# Reading a Strand-and-Helix Interface: A Minibinder against a DUF370 Domain Protein

The surface covered here combines one exposed β-strand with the helices and loops beside it. The strand offers backbone hydrogen-bonding positions and oily side chains; around it lie aromatic, polar and positively charged residues. The target is a DUF370 domain-containing protein from Bacilli, and the binder is a 92-residue minibinder.

Nothing described here has been made or tested: structures and outcomes alike are computed, and every statement about binding is a prediction.

Target sequence: MFIHLGGDTVVSLKDVIVILNFDLDGHLTVTQEFLAYCQSKRQVVYISEETPKTVIVTKDKVYYSPISSITLKRRAMLTPGFENGIEINGD

Starting binder sequence: GNEEEYSELIDVLTKLIDELQKSEDKDEEIKDAIEILKVILKLLKENGSSVAVFVSARTFKKILKKASPEGQKLFDKFIKLMEKFAFIIEEQ

The two are predicted to dock like this:
Amino acid sequence: MFIHLGGDTVVSLKDVIVILNFDLDGHLTVTQEFLAYCQSKRQVVYISEETPKTVIVTKDKVYYSPISSITLKRRAMLTPGFENGIEINGD
Amino acid sequence: GNEEEYSELIDVLTKLIDELQKSEDKDEEIKDAIEILKVILKLLKENGSSVAVFVSARTFKKILKKASPEGQKLFDKFIKLMEKFAFIIEEQ
């Protein structure tokens, strides 16, 4: 089951750990430290040259996506993977 | 209402991090999970209900299979509370 992060990039939903909103106005000092930590252990992938809106963390990679975190959540819930209560099973 | 449940979410997440830290020296995946959870905790505390944080319950649970039974119970409770705020990208 895959989620589209923008451009030509898709990831397996089973590999996603967390999706974080990148554009928090808190002048992301904590987020900068966290991003540095993630990048020290992971391959960095920028989806586009646009300013990122969302950080997607997997075991092996950190993706910077121009697509909002709410939009990505909506895509994950609509992906054909037979989520509980979604159209695919009729529950 | 919502502020009481949000306070419970913060409390449960804090306890989860504390429990996982008891075994972090044993496993790099647990250590990594702790750092991610710490950022989630900070974002939830600083931004209230306006935070857009989404957690994969299935993927986190896979990592936390190595945690103590208490850690796994706290994680399950954390996920249930996150579901109330629509912070989850997967269901069980």
């Amino acid at each position: 089951m895959f989620i589209h992060l923008g451009g030509d990039t898709v990831v397996s939903l089973k590999d996603v750990i967390v999706i974080l909103n990148f554009d928090l106005d808190g002048h992301l000092t904590v987020t900068q430290e966290f991003l540095a930590y993630c990048q020290s252990k992971r391959q960095v992938v920028y989806i586009s040259e646009e300013t990122p809106k969302t950080v997607i963390v997997t075991k092996d990679k950190v993706y910077y996506s121009p697509i909002s975190s709410i939009t990505l959540k909506r895509r994950a819930m609509l992906t054909p993977g037979f989520e509980n209560g979604i159209e695919i099973n009729g529950d | 209402g919502n502020e009481e449940e949000y306070s419970e979410l913060i409390d449960v997440l804090t306890k989860l991090i504390d429990e996982l830290q008891k075994s972090e020296d044993k496993d790099e995946e647990i250590k990594d999970a702790i750092e991610i959870l710490k950022v989630i905790l900070k974002l939830l505390k600083e931004n209230g209900s306006s935070v857009a944080v989404f957690v994969s319950a299935r993927t986190f649970k896979k990592i936390l299979k190595k945690a103590s039974p208490e850690g796994q119970k706290l994680f399950d409770k954390f996920i249930k509370l996150m579901e109330k705020f629509a912070f989850i990208i997967e269901e069980q």

In the starting model, the binder's strand 1 pairs with the target strand: Ala52, Phe54 and Ser56 form backbone hydrogen bonds with target Asn21, Ile19 and Ile17. On the binder's helix 2, Glu28, Glu29 and Asp32 form salt bridges with target Lys41, Lys59 and Arg42, while Ile36 and Val39 pack against target Phe34. Helix 3 adds Thr59 and Phe60 near target Ile17. This design is the first current lead.

## Trial 1: Glu35Asp

Binder Glu35, on helix 2, packs against target Tyr37. The mutation keeps the negative charge but shortens the side chain.

If Glu35Asp is tested, it should come out far behind the current lead, which stays unchanged. Asp35 still packs on Tyr37 and even gains a hydrogen bond to it, yet the modelled pose shifts. The local contacts do not explain the loss; the shorter side chain may simply fit this position less well.

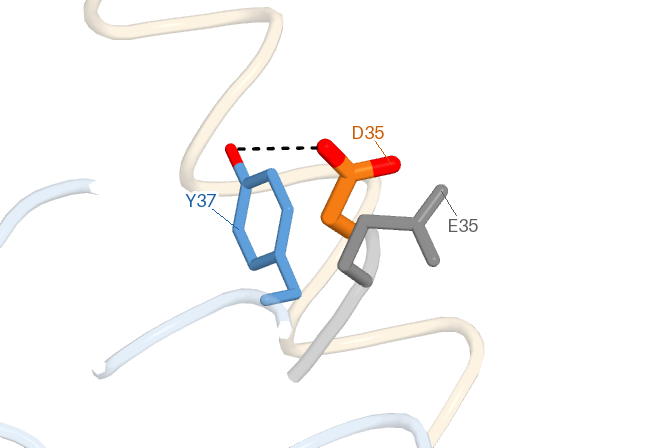
Glu35Asp beside target Tyr37, with the old side chain in gray, the new one in orange and the target residue in blue. The close-ups each come from a single predicted structure, whose polar contacts are dashed; the text goes by what most predictions agree on, which may be fewer bonds.

## Trial 2: Glu28Gly, Phe60Leu and Glu91Asp

Binder Glu28 forms a salt bridge with target Lys41, Phe60 packs on target Ile17, and Glu91, near the C-terminus, has no steady contact.

If you make these three mutations in this binder, predicted binding to the target stays about the same, and the current lead is kept. Gly28 loses the salt bridge, Leu60 still packs on Ile17, and Asp91 only grazes target Met1 and Leu13. Leucine probably suffices at position 60 because it is also oily, though small effects could be cancelling out.

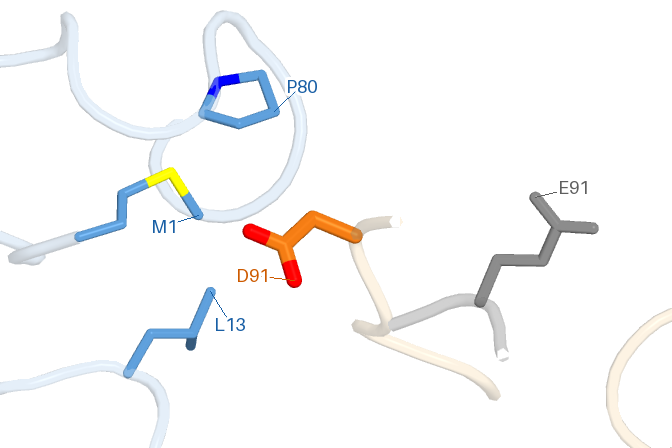
Glu91Asp near target Met1, Leu13 and Pro80, with the old binder laid onto the new pose.

## Trial 3: Phe54Tyr

Binder Phe54 sits in strand 1. Its backbone pairs with target Ile19, and its ring packs on Ile19, Ser69, Ile70 and Lys73. The mutation adds a hydroxyl group to the ring.

In terms of binding the target, Phe54Tyr presumably makes the binder superior to the current lead, and it is carried forward. Tyr54 keeps the backbone pairing and the packing on Ile19, Ser69 and Lys73, but not on Ile70. The contact list alone does not show a gain; the added hydroxyl may suit a patch that is partly polar.

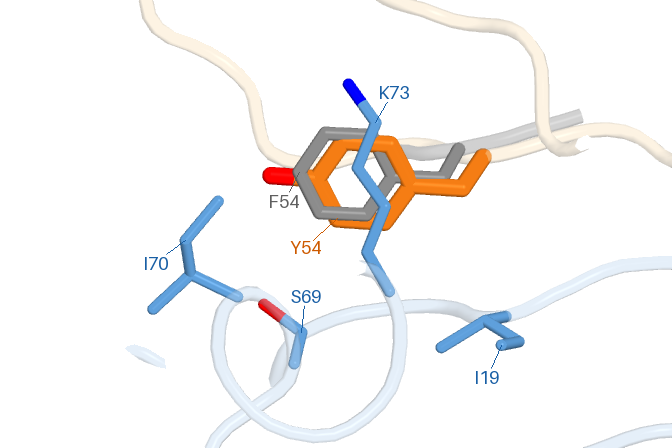
Phe54Tyr among target Ile19, Ser69, Ile70 and Lys73.

## Trial 4: Asp32Lys, Glu46Leu and Glu91Tyr

Binder Asp32 hydrogen-bonds to target Tyr37 and forms a salt bridge with target Arg42. Glu46 has no steady contact, and Glu91 lightly touches target Leu13 and Lys14.

If this triple mutation is tested, it should come out far behind the current lead, which is retained. The model offers no dependable placement for the variant, so its new contacts cannot be read. A likely contributor is Lys32, which would put positive charge near Arg42, but the three changes are not separated.

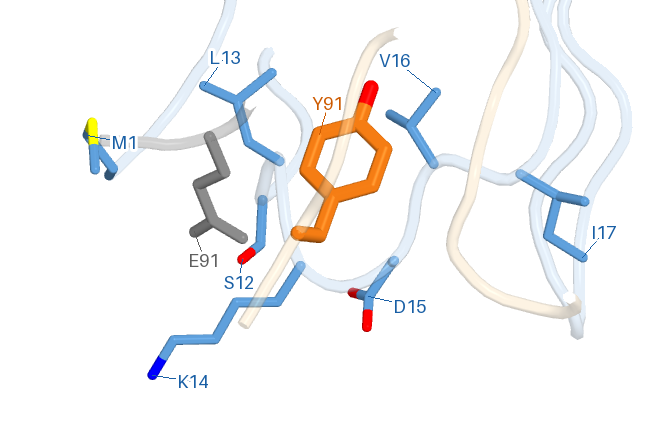
Glu91Tyr near target Met1, Leu13, Lys14 and Val16, with the variant laid onto the earlier design's pose.

## Trial 5: Glu35Lys, Tyr54Phe and Glu91Val

Binder Glu35 packs on target Tyr37. Tyr54 pairs with Ile19 and packs on Ile19, Ser69 and Lys73. Glu91 lightly touches Leu13 and Lys14. The middle mutation restores the starting phenylalanine.

If you make these mutations in this binder, predicted binding to the target goes down, so the current lead stands. Lys35 still packs on Tyr37, Phe54 keeps only Ile19, and Val91 has no steady contact. Losing the hydroxyl at position 54 may contribute, in keeping with trial 3, but the other two changes could matter as well.

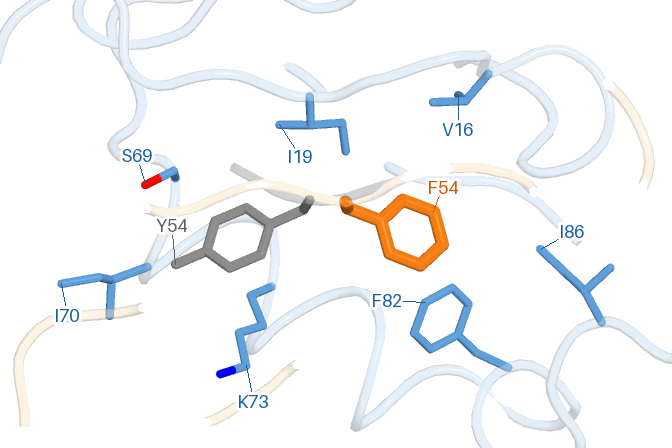
Tyr54Phe near target Ile19, Ser69, Ile70 and Lys73.

## Trial 6: Asp32Glu, Ile36Leu and Gln92Phe

Binder Asp32 holds target Tyr37 and Arg42 through a hydrogen bond and a salt bridge. Ile36 packs on target Ile17, Val18 and Phe34, and Gln92 on Met1 and Thr79.

In terms of binding the target, this combination presumably makes the binder far inferior to the current lead, which does not change. Glu32 keeps the salt bridge but only packs on Tyr37; Leu36 loses Ile17; Phe92 packs on Met1 and Leu13. Binder Glu29 also loses its salt bridge with Lys59. The changed side-chain shapes on helix 2 may fit less well, though no single mutation can be blamed.

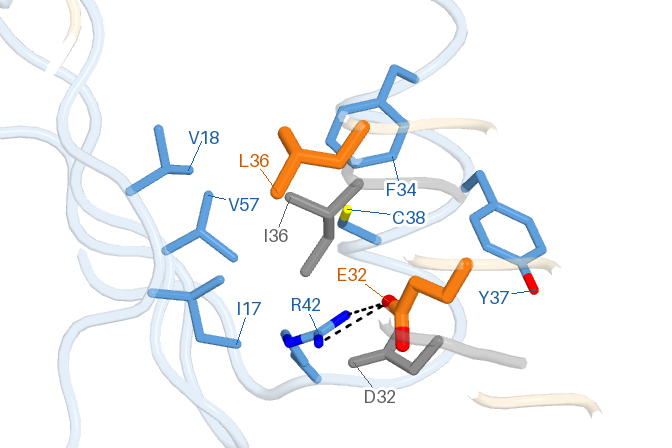
Asp32Glu and Ile36Leu near target Ile17, Phe34, Tyr37 and Arg42.

## Trial 7: Leu43Met, Ala52Gln and Ser56Asn

Binder Leu43, on helix 2, lightly touches target Leu20, Leu28 and Val30. In strand 1, Ala52 pairs with and packs on Asn21, while Ser56 pairs with and packs on Ile17.

If this triple mutation is tested, it should come out far ahead of the current lead, and it becomes the new one. Met43 packs on Leu20, Thr29 and Val30. Gln52 keeps the Asn21 contacts, adds a hydrogen bond to Ser69 and packs on Ile70. The Asn56 side chain hydrogen-bonds to the backbone of Leu13 and Val16. Longer side chains with more polar groups on the strand plausibly help, but the gain belongs to the set.

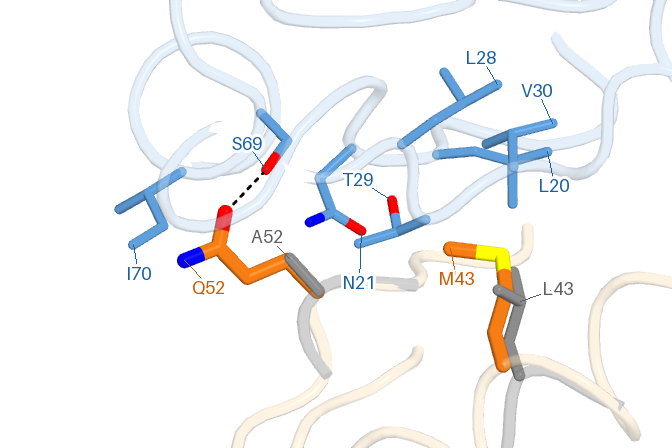
Leu43Met and Ala52Gln near target Leu20, Asn21, Val30, Ser69 and Ile70.

## Trial 8: Glu35Gln, Glu90Pro and Glu91Pro

Binder Glu35 packs on target Tyr37, Glu90 has no steady contact, and Glu91 packs on target Leu13.

If you make these mutations in this binder, predicted binding to the target stays about level, and the current lead remains. Gln35 still packs on Tyr37, Pro90 reaches Met77, and Pro91 loses Leu13, which neighbouring Gln92 now contacts. Glutamine is similar in size to glutamate, so the charge at position 35 may matter little.

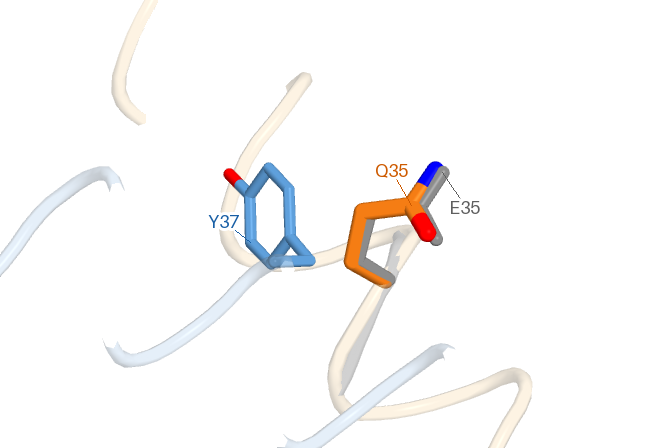
Glu35Gln beside target Tyr37.

## Trial 9: Ala33Leu

Binder Ala33, on helix 2, has no steady contact with the target. The mutation puts a much larger oily side chain there.

In terms of binding the target, Ala33Leu presumably makes the binder inferior to the current lead, which is kept. Leu33 only skims target Ile17, while binder Ile63 loses its packing on that same residue. The added bulk probably disturbs the existing packing more than it contributes.

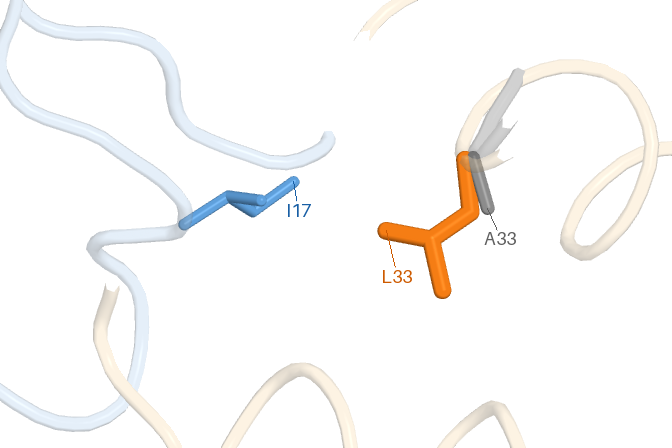
Ala33Leu near target Ile17.

## Trial 10: Ile89Tyr

Binder Ile89, in the C-terminal loop, packs on target Ile19, Lys73 and Ala76.

If Ile89Tyr is tested, it should come out far behind the current lead, which is unchanged. Tyr89 keeps only a light touch on Lys73, the pose shifts, and binder Ala86 loses its backbone hydrogen bond to Lys73. New contacts at binder Asn47 and Ser50 do not make up for this. The larger ring is probably too bulky for the space isoleucine fills.

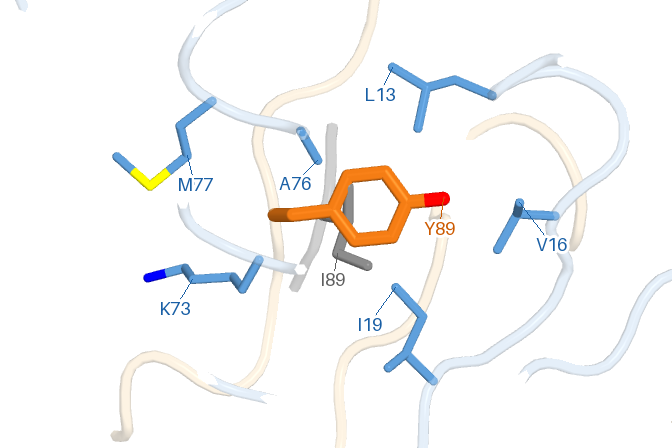
Ile89Tyr near target Ile19, Lys73, Ala76 and Met77.

## Trial 11: Glu35Asp, Tyr54Glu and Asn56Gln

Binder Glu35 packs on target Tyr37. Tyr54 pairs with Ile19 and packs on Ile19, Ser69 and Lys73. Asn56 pairs with Ile17 and bonds through its side chain to the backbone of Leu13 and Val16.

If you make these mutations in this binder, predicted binding to the target goes down sharply, and the current lead holds. No trustworthy pose emerges, so new contacts cannot be described. Glu35Asp already fares far worse alone in trial 1; replacing an aromatic ring with a charged chain at position 54 may add to the damage.

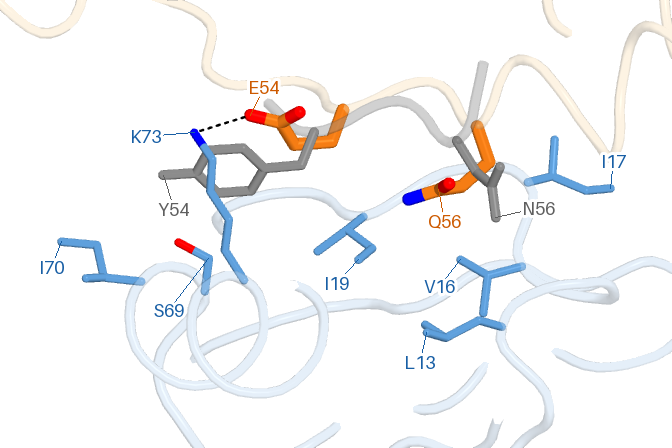
Tyr54Glu and Asn56Gln near target Leu13, Val16, Ile17, Ile19 and Lys73.

## Trial 12: Glu29Tyr, Asp32Val and Glu35Phe

Binder Glu29 forms a salt bridge with target Lys59, Asp32 engages Tyr37 and Arg42, and Glu35 packs on Tyr37.

In terms of binding the target, this combination presumably makes the binder far inferior to the current lead, which stays in place. Tyr29 packs on Lys59, Val32 on Tyr37, and Phe35 on target Glu33, Phe34 and Tyr37. The pose shifts, and both salt bridges disappear. Packing gained by oilier side chains probably does not repay the lost charge pairing.

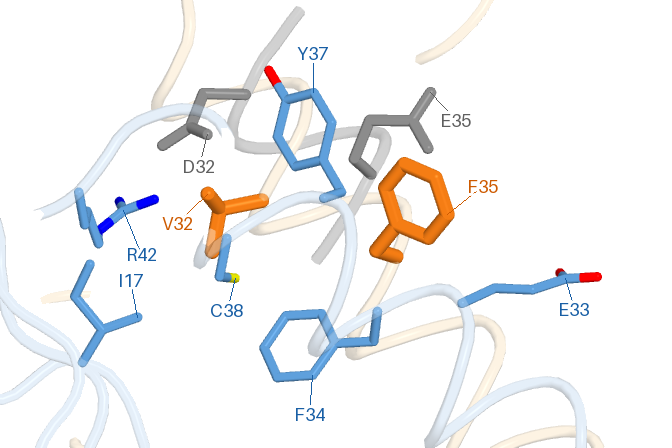
Asp32Val and Glu35Phe near target Glu33, Phe34, Tyr37 and Arg42.

## Trial 13: Asp32Leu, Val39Leu and Lys42Asn

Binder Asp32 engages target Tyr37 and Arg42, Val39 packs on Phe34, and Lys42 packs on Thr31.

If this triple mutation is tested, it should come out far behind the current lead, which is not replaced. Leu32 packs on Ile17, Tyr37 and Arg42; Leu39 on Leu20 and Phe34; Asn42 on Val30. The pose shifts, and Glu29 loses its salt bridge. Leucine at position 32 cannot pair with Arg42's charge, a plausible part of the loss.

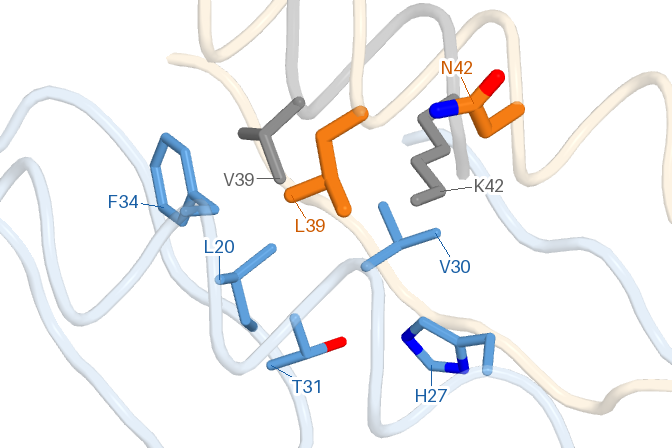
Val39Leu and Lys42Asn near target Leu20, Val30, Thr31 and Phe34.

## Trial 14: Gln52Met

Binder Gln52 pairs with target Asn21, packs on Asn21 and Ile70, and hydrogen-bonds to Ser69. The mutation gives a chain of similar length without the amide.

If you make Gln52Met in this binder, predicted binding to the target goes down sharply, so the current lead survives. Met52 keeps the Asn21 contacts but loses those to Ser69 and Ile70. Because this is a single change, it suggests that the polar amide, not just chain length, matters here.

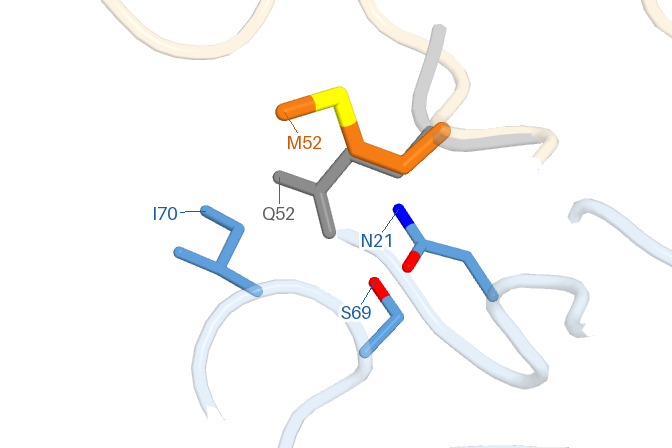
Gln52Met near target Asn21, Ser69 and Ile70.

## Trial 15: Glu29Ser, Val53Asp and Tyr54Arg

Binder Glu29 forms a salt bridge with target Lys59, Val53 packs on Leu20, and Tyr54 pairs with Ile19 and packs on Ile19, Ser69 and Lys73.

In terms of binding the target, this combination presumably makes the binder far inferior to the current lead, which persists. The model cannot place the variant reliably. Charged Asp53 would sit poorly against oily Leu20, and Arg54 would bring positive charge near Lys73; either could contribute.

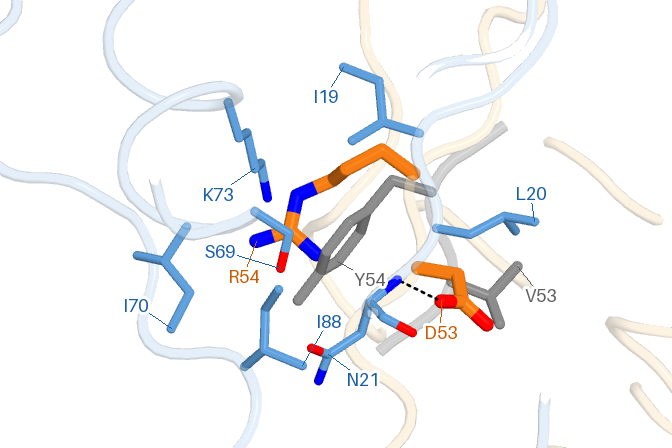
Val53Asp and Tyr54Arg near target Ile19, Leu20, Ser69 and Lys73.

## Trial 16: Ile36Leu, Val55Phe and Ile63Leu

Binder Ile36 packs on target Ile17, Val18 and Phe34. Val55 lightly touches Ile17 and Val18, and Ile63 packs on Ile17.

If this triple mutation is tested, it should come out far behind the current lead. Leu36 keeps only Phe34, Phe55 grazes Ile17, and Leu63 still packs there. The pose shifts, and binder Lys42 and Met43 lose their contacts with Thr31 and Thr29. All three replacements are oily, so shape is the likelier problem, but which one matters most is unresolved.

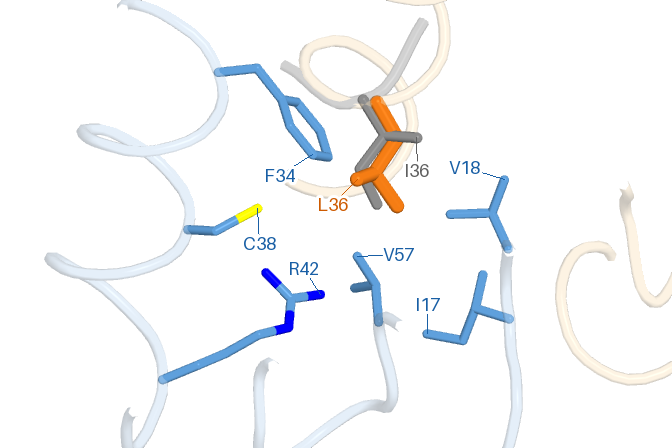
Ile36Leu near target Ile17, Val18, Phe34 and Val57.

## The overall best design

The best design is the lead established in trial 7. It carries Leu43Met, Ala52Gln, Phe54Tyr and Ser56Asn, and is predicted to bind far better than the starting binder.

Final binder sequence: GNEEEYSELIDVLTKLIDELQKSEDKDEEIKDAIEILKVILKMLKENGSSVQVYVNARTFKKILKKASPEGQKLFDKFIKLMEKFAFIIEEQ

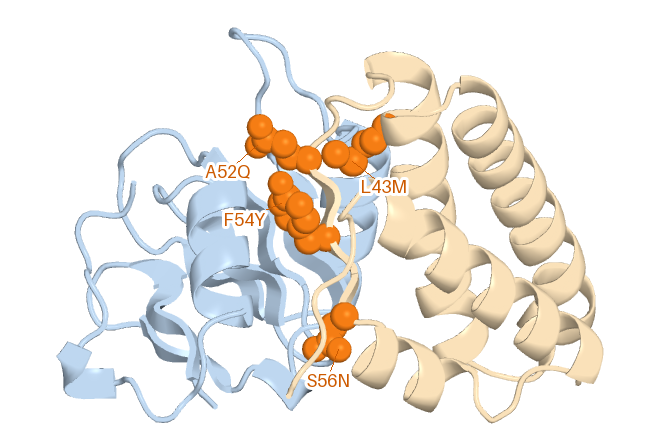
The whole final complex, with the target in pale blue, the binder in pale orange and the side chains that differ from the start as orange spheres.

## What this target wants from a binder

The predictions favor a binder strand that pairs with target Ile17, Ile19 and Asn21 and carries side chains suited to each neighbour. Position 54 wants an aromatic ring, with tyrosine preferred over phenylalanine; the charged replacements both fail, though in company. Position 52 wants glutamine, which reaches Ser69 and Ile70, rather than methionine. Asparagine at 56 and methionine at 43 belong to the best set, but their separate contributions are unknown.

On helix 2, the predictions favor keeping Asp32 opposite Tyr37 and Arg42: lysine, glutamate, valine and leucine all appear in much weaker combinations. Position 35 wants a side chain longer than aspartate, and glutamine seems to serve as well as glutamate. Ile36 is best left alone, since leucine loses contact with Ile17 in both combinations that include it. Position 33 should stay small.

At the edges, Ile89 should not become tyrosine. Glu28, Phe60 and Glu91 look more tolerant, since some combinations changing them hold level. Above all, avoid adding bulk where the fit is already close, and avoid trading a matched charge for oily packing.